Q: What is the target?

A: It is the bacterial transcriptional regulator MraZ, here paired with a 76-residue minibinder.

Q: The target sequence is MVQLLGEFDCKLDAKGRLMVPSSLKKQLPNVEQEGLVVNRGFEKHLVIYPKKVWEKIVEDLSKLNPYEQKNREFIRLFTRGATELTLDATGRVNLPNSLLESVGIEINTELVLACQFDKIEVWSKKSYEALFDKDPADFALLAAEVMGDKNRREDGK

The starting binder is SLTPEERAERKRRYFEGYAKLMTGFRLFFRIFRKMMRESAEAGDPEALARAQAAMSRLGRMVHEARAAIIRFFASQ

Structure prediction before any mutation:
């Protein structure tokens, strides 16, 4: 399992391209042969996956969800915008305009590439920094609710 | 038994919780990356191994959170 590390500032140019940071490219030694896939995230960001990671995610999602028709419909919607990315000769990838628009990312803006285990989130820098204005205590309470275990804590002290 | 309005509110709250959980994971990734860097610079292989194990647990939690939100939306 690939574990990608780091946060990287970069810039989306006027043509919707970004330079893949060299330290990130080094973590993807076969990227030119294997490829990358970009799609929408669940929030106001894009996600770049190594292609094999994307394929495994889609496969695993099909195996992990027992609701056949609803699962197939959701996976179709989840994957519908997925687009292959190719590094050009200068080490840039071109992000599809439709994906950028869907998450409100404008050209000529600063981006953050935030590695999250085996995938890379792509945020405008403004949106990414705004995430951390929230109180961390609220995150812990909501984490328990989202995972479906409101009372898993045993610290009644 | 839920009205359409009640169902929509339930989805909003669930998604809001997911987003806050993911931001918490992003903060922890920052913390553990810093710990890994500091442990490597100090030449402390045991501390580095602990930080790496924490990063692996965080990755599994991210995977589970994405699976859970998919199951939630598929069930609606």
């Amino acid at each position: 399992m690939v574990q990608l590390l780091g946060e990287f500032d970069c810039k989306l140019d006027a043509k919707g391209r970004l330079m893949v940071p060299s330290s990130l490219k080094k973590q993807l030694p076969n990227v030119e042969q294997e490829g990358l896939v970009v799609n929408r995230g669940f929030e106001k960001h894009l996600v770049i996956y190594p292609k094999k990671v994307w394929e495994k995610i889609v496969e695993d999602l099909s195996k992990l969800n027992p609701y056949e028709q609803k699962n197939r419909e959701f996976i179709r919607l989840f994957t519908r915008g997925a687009t292959e990315l190719t590094l050009d000769a200068t080490g840039r990838v071109n992000l599809p305009n439709s994906l950028l628009e869907s998450v409100g990312i404008e050209i000529n803006t600063e981006l953050v590439l935030a590695c999250q285990f085996d995938k890379i989130e792509v945020w405008s820098k403004k949106s990414y920094e705004a995430l951390f204005d929230k109180d961390p205590a609220d995150f812990a309470l909501l984490a328990a609710e989202v995972m479906g275990d409101k009372n898993r804590r045993e610290d009644g002290k | 038994s839920l009205t359409p309005e009640e169902r929509a509110e339930r989805k909003r709250r669930y998604f809001e919780g997911y987003a806050k959980l993911m931001t918490g994971f992003r903060l922890f990734f920052r913390i553990f990356r810093k710990m890994m860097r500091e442990s490597a610079e100090a030449g402390d292989p045991e501390a580095l191994a602990r930080a790496q194990a924490a990063m692996s647990r965080l990755g599994r939690m991210v995977h589970e959170a994405r699976a859970a939100i998919i199951r939630f939306f598929a069930s609606q």

Where do they meet?

A: The binder's two helices cover a site that mixes the target's aromatic Phe42, Phe74, Trp123, Phe132 and Phe139 with its charged Glu7, Glu43, Lys119 and Glu121. All structures here are modelled, and the effects on binding are calculated from them, not measured. Each round is compared with the working design, the best so far, and only an improvement replaces it.

Q: What does K20M+I70L do in the first round?

A: It is predicted to bind much more weakly, so the starting binder stays. Its Lys20, in helix 1, grazes target Asp138 and Leu142, while Ile70, in helix 2, rests against target Phe42 and Phe74. Leucine's different branching might fit those rings poorly, but the variant cannot be placed reliably, and either mutation could be responsible.

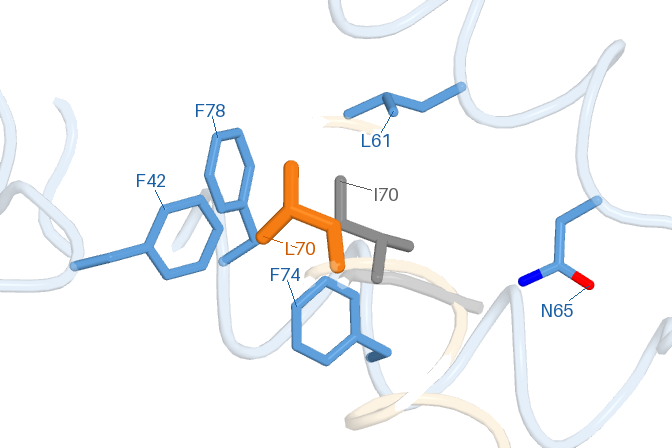
I70L overlaid on the earlier pose near target Phe42 and Phe74, with the old side chain gray, the new one orange and target residues blue. Here and below, any dashes link polar atoms that lie close in one sampled model; the discussion ignores those that don't recur across predictions.

Q: And Y14M+L21F?

A: The pair underperforms in silico and is dropped. In helix 1, Tyr14 has no lasting target contact and Leu21 only brushes target Val146. The variant's placement is uncertain, and such sparse contacts do not explain the loss.

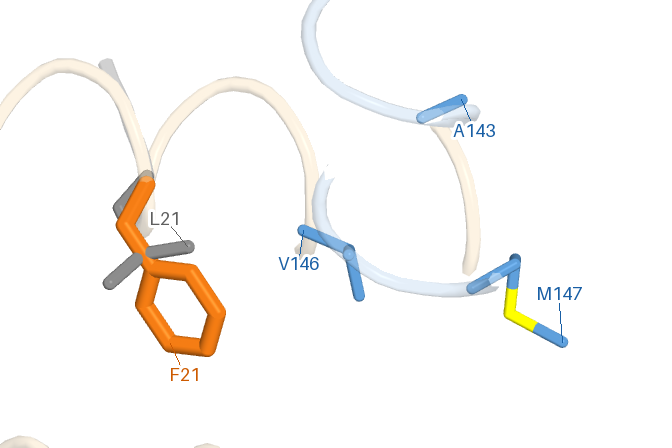
L21F near target Ala143, Val146 and Met147.

Q: How does Y18R+E64D fare?

A: The calculation strongly disfavors it and finds no convincing binding arrangement. Binder Tyr18 lies against target Phe42, so arginine may sacrifice a useful aromatic pairing. Glu64, in helix 2, has no steady target partner, though that does not clear its mutation.

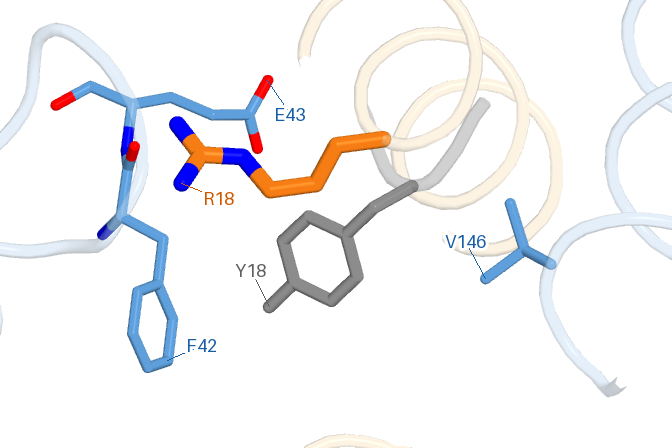
Y18R overlaid on the earlier pose, with target Phe42, Glu43 and Val146.

Q: What about G17E+E64D?

A: Predicted binding is far weaker, with no dependable pose. Neither binder Gly17 nor Glu64 consistently touches the target, so contacts offer no explanation. E64D appears in both this round and the previous one, but never alone.

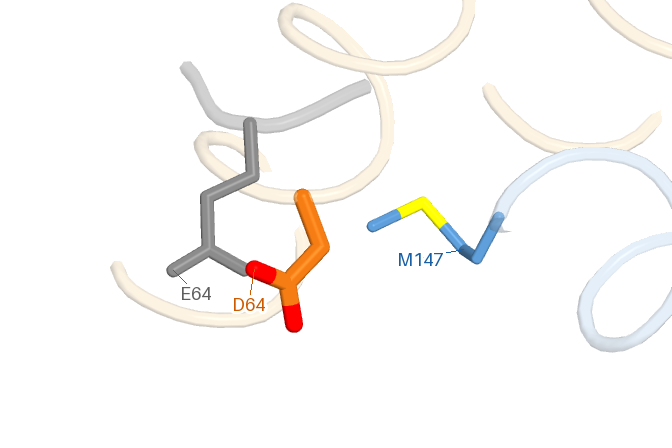
E64D overlaid on the earlier pose, with target Met147.

Q: What happens with F32L+F73L?

A: It is predicted to bind more tightly and becomes the working design. In helix 1, Leu32 skims target Val146 and Met147, where Phe32 has no stable contact. In helix 2, Leu73 keeps target Phe74 and adds Phe42. Elsewhere, binder Arg26 gains target Leu131 and binder Ala54 gains target Met147, while binder Phe15 leaves target Glu43. Smaller hydrophobic side chains may let the helices settle better, though the credit cannot be divided.

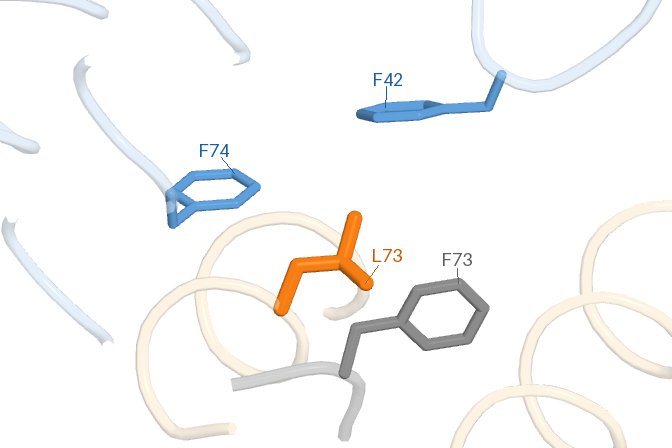
F73L beside target Phe42 and Phe74.

Q: What does F29K do?

A: It underperforms badly in silico and is discarded. Binder Phe29 leans on target Gln116, and with lysine the complex is no longer well defined. This helix 1 position probably needs a broad nonpolar surface, which a flexible, charged side chain supplies poorly.

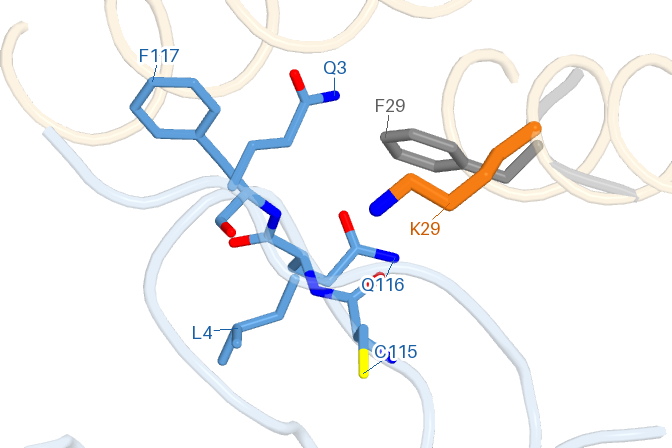
F29K overlaid on the earlier pose, near target Cys115, Gln116 and Phe117.

Q: And R26V?

A: It is predicted to bind far more weakly. Arg26, in helix 1, forms salt bridges with target Glu43 and Glu121 and nestles against Trp123, Leu131 and Phe132. The valine variant finds no reliable placement, plausibly because it lacks both the charge and the reach to serve that mixed pocket.

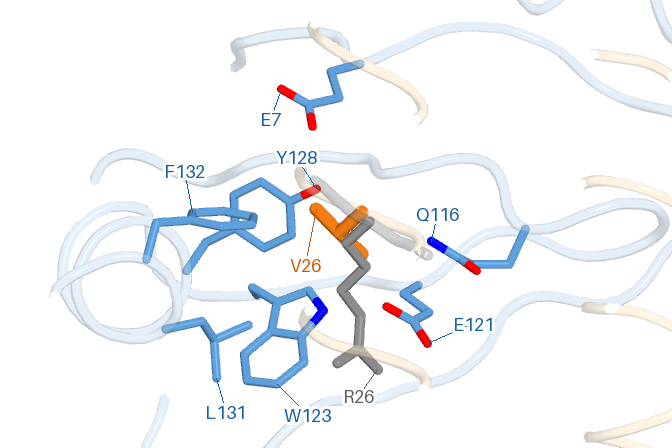
R26V overlaid on the earlier pose, near target Glu121, Trp123, Leu131 and Phe132.

Q: How about R30Y?

A: This is heavily disfavored by the calculation. Binder Arg30, a helical turn beyond Arg26, pairs with target Glu7 and Glu129 and touches Phe132. Tyrosine leaves the pose unresolved, suggesting that a neutral ring cannot stand in for those salt bridges.

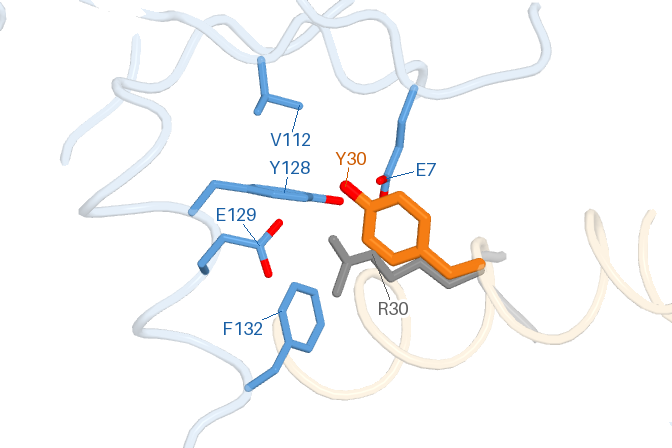
R30Y with target Glu7, Glu129 and Phe132.

Q: What comes of L27Y+F29K?

A: Modelled binding is much weaker, and no clear pose emerges. Binder Leu27 sits against target Phe139, where tyrosine could be too bulky or polar. But F29K causes a large loss alone, so this round says little about L27Y except that it provides no rescue.

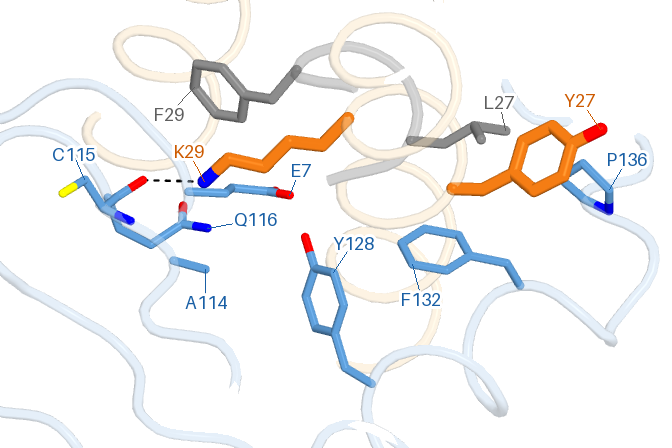
L27Y+F29K near target Gln116, Phe132 and Pro136.

Q: And R7Y+R33N?

A: Predicted binding is about the same, so the working design stands. Tyrosine at binder position 7 removes a positive charge near target Lys70 but makes no steady contact. Binder Asn33 trades arginine's salt bridge with target Glu7 for a hydrogen bond to the target's Gly6 backbone, and binder Thr23 loses target Phe132. The effects may cancel, or each may be small.

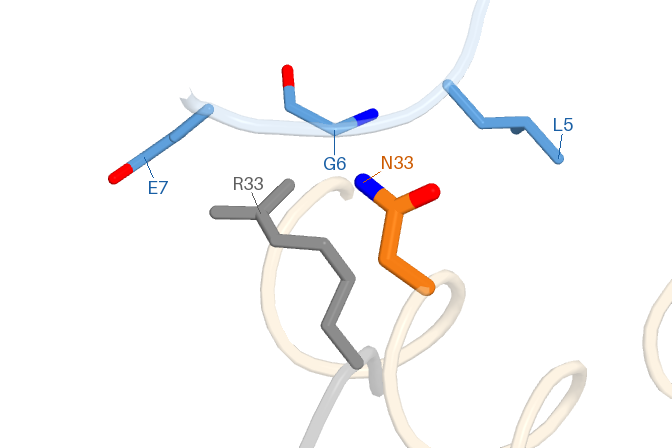
R33N beside target Leu5, Gly6 and Glu7.

Q: What does M35Y change?

A: It comes out roughly level in silico and is not kept. Met35, in helix 1, only just reaches target Met147, and tyrosine has no persistent partner. Binder Ala54 also loses target Met147, so these contacts seem to matter little.

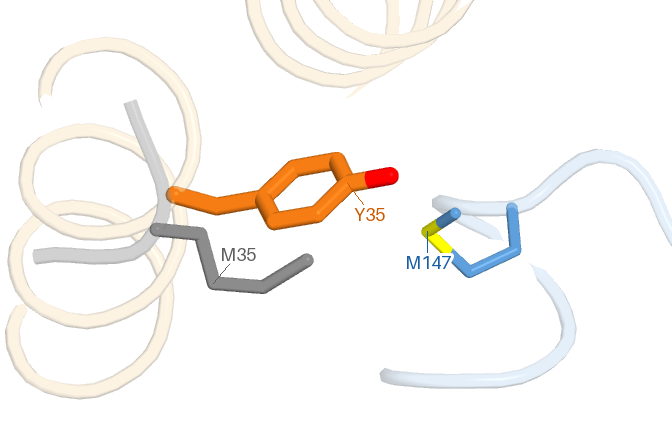
M35Y near target Met147.

Q: How does R30L+L73F do?

A: It is predicted to bind much more weakly, without a trustworthy pose. Leucine cannot make binder Arg30's salt bridges to target Glu7 and Glu129, and L73F undoes an adopted mutation beside target Phe42 and Phe74. Lost charge would fit the R30Y result, but both mutations may contribute.

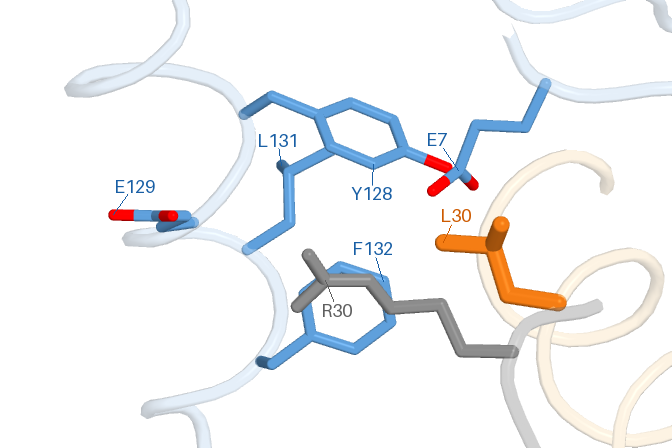
R30L with target Glu7, Glu129 and Phe132.

Q: What about I31E+I69L?

A: The calculation disfavors it. Binder position 31 has no steady target contact before or after, and position 69 meets target Phe42 either way, though binder Arg66 stops resting on target Lys119. The contacts leave the cause unclear.

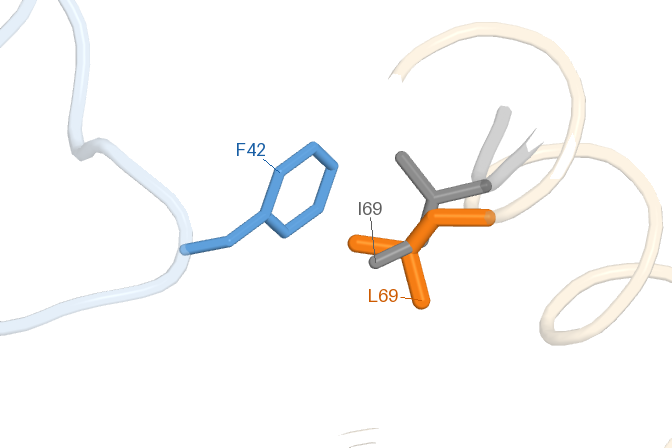
I69L beside target Phe42.

Q: And A19L+R33K?

A: It underperforms by a wide margin in silico, and its placement is unreliable. Binder Ala19 lightly touches target Glu43, while binder Arg33 lies over target Gly6 and pairs with Glu7. Lysine keeps the charge, and the Asn33 variant holds level without it, so crowding by Leu19 is a plausible but unproven cause.

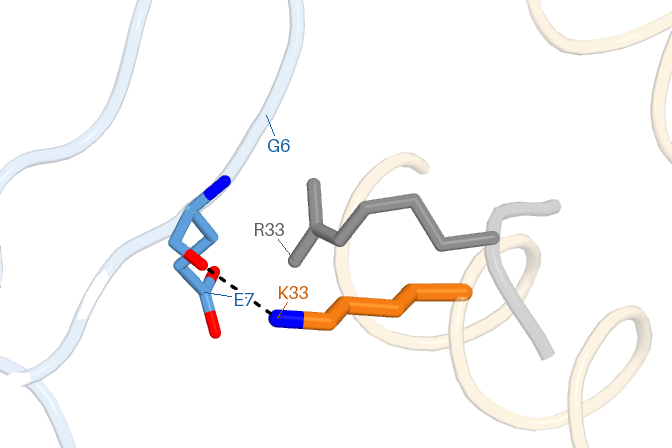
R33K beside target Gly6 and Glu7.

Q: What is the result for F28L?

A: It is favored by the calculation and carried forward. In helix 1, Leu28 meets the same hydrophobic patch as phenylalanine: target Phe139, Leu142, Ala143 and Val146. The differences lie elsewhere. Binder Tyr18 gains target Glu43, binder Phe29 shifts from target Gln116 to Leu5, and binder Met55 moves from target Leu5 to Phe117. Leucine may fit the patch more comfortably, letting other residues adjust.

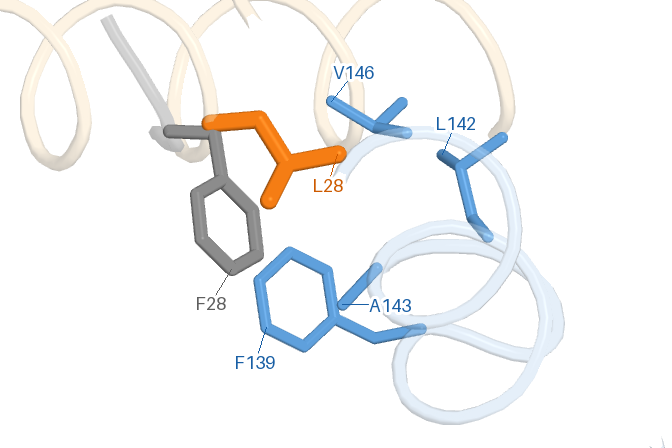
F28L against target Phe139, Leu142, Ala143 and Val146.

Q: And for L28M+Q76R?

A: Predicted binding is weaker, so Leu28 and Gln76 stay. Binder Met28 reaches the same patch, and position 76, at the binder's tail, only grazes target Lys70 either way. Binder Phe29 returns to target Gln116 and binder Met55 gains target Gln3 and Leu5, while binder Tyr18 and Leu21 lose target Glu43 and Leu142, respectively. Methionine's flexibility or arginine's charge near a lysine could be the cost.

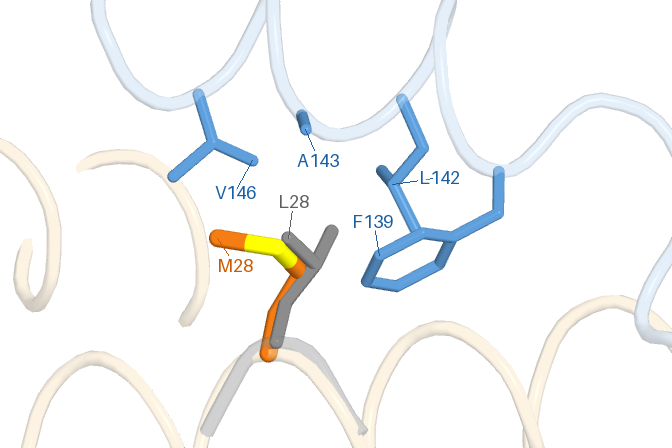
L28M against target Phe139, Leu142, Ala143 and Val146.

Q: How does R26Y+R30T fare?

A: It is sharply disfavored by the calculation, which cannot settle on a pose. These binder arginines supply the salt bridges to target Glu43, Glu121 and Glu7. Neutral replacements presumably leave those acids unpartnered, consistent with the single mutations at both positions.

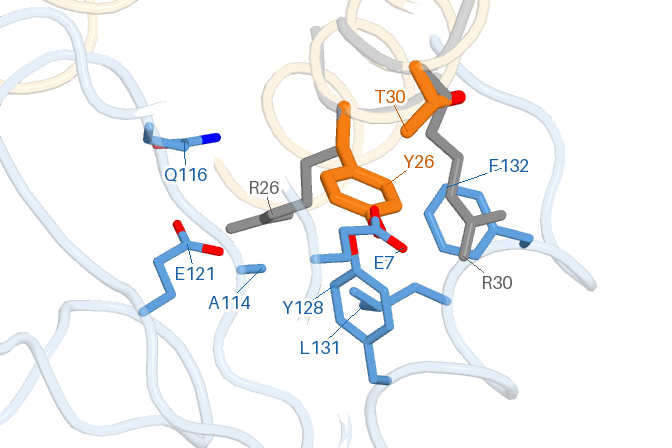
R26Y+R30T overlaid on the earlier pose, near target Glu7, Glu121 and Phe132.

Q: What does R33E+R66D do?

A: It outperforms the working design in silico and takes its place. Arg66, in helix 2, touches target Phe42 and hydrogen-bonds to Tyr49, but holds its positive charge close to target Lys119. Asp66 gives up those contacts for a salt bridge with that lysine. Binder Arg33 by now only rests on target Gly6, whereas Glu33 hydrogen-bonds to that residue's backbone and touches target Leu5. Turning repulsion into attraction is an appealing explanation, although neither mutation is isolated.

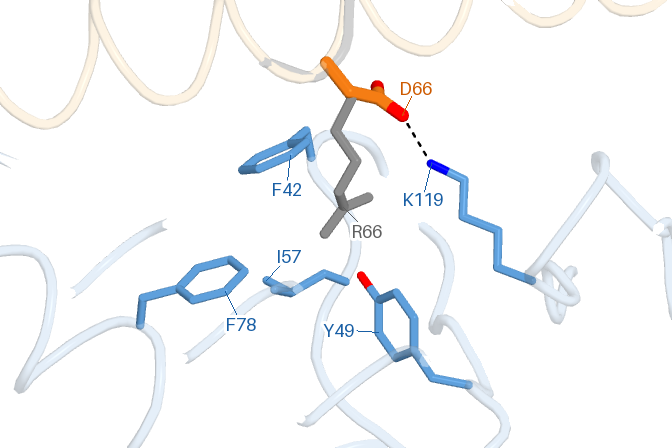
R66D with target Phe42, Tyr49 and Lys119.

Q: And E33F+Q76W?

A: This pair is predicted to bind more tightly, and both are kept. Binder Phe33 gives up the hydrogen bond and lies across target Leu5 and Gly6. Binder Trp76 makes a backbone hydrogen bond with target Lys70, which glutamine merely brushes. Binder Ile31 and Met36 gain target Phe139 and Leu5, respectively, binder Phe29 exchanges target Leu5 and Cys115 for Gln116, and binder Leu58 loses target Phe117. Better nonpolar cover of target Leu5, a steadier tail, or both may account for the gain.

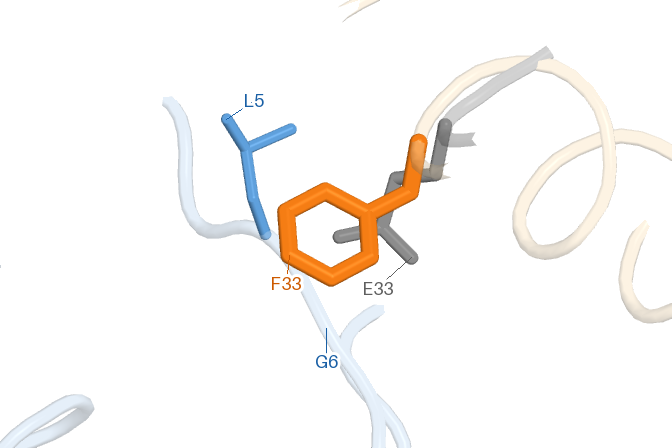
E33F beside target Leu5 and Gly6.

Q: Which design ranks highest overall?

A: The one carrying F28L+F32L+R33F+R66D+F73L+Q76W relative to the start. It is predicted to bind far more tightly than the starting binder, and its interface is modelled with confidence.

Its sequence is SLTPEERAERKRRYFEGYAKLMTGFRLLFRILFKMMRESAEAGDPEALARAQAAMSRLGRMVHEADAAIIRFLASW

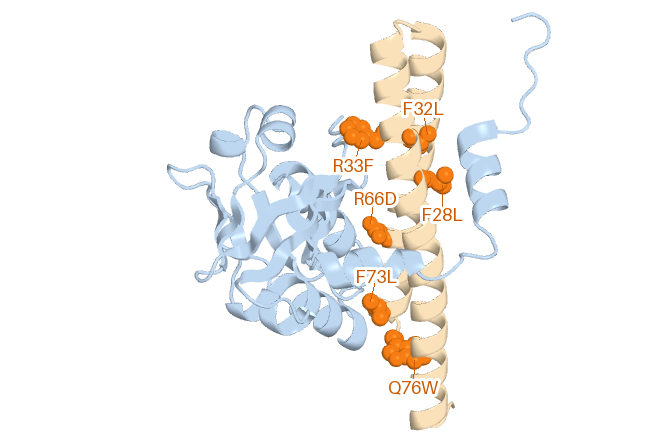
The whole final complex, with the target pale blue, the binder pale orange and side chains that differ from the start as orange spheres.

Q: So what does this target want from a binder?

A: The predictions favor matched charges set within hydrophobic packing. That means arginine at binder position 26 for target Glu43 and Glu121, and at 30 for target Glu7. They also favor phenylalanine at binder position 29 against target Gln116 and Phe117, and leucine over phenylalanine at 28, facing the target helix around Leu142.

Other preferences rest on paired mutations and are less certain. These are binder Asp66 opposite target Lys119, Leu32 by target Met147, Leu73 against target Phe42 and Phe74, Phe33 over target Leu5, and Trp76 near target Lys70. Binder Tyr18, Ile69 and Ile70, all touching target Phe42, and the small Ala19 appear worth keeping.

The calculations argue most clearly against replacing binder Arg26 or Arg30 with a neutral residue, or putting lysine at position 29.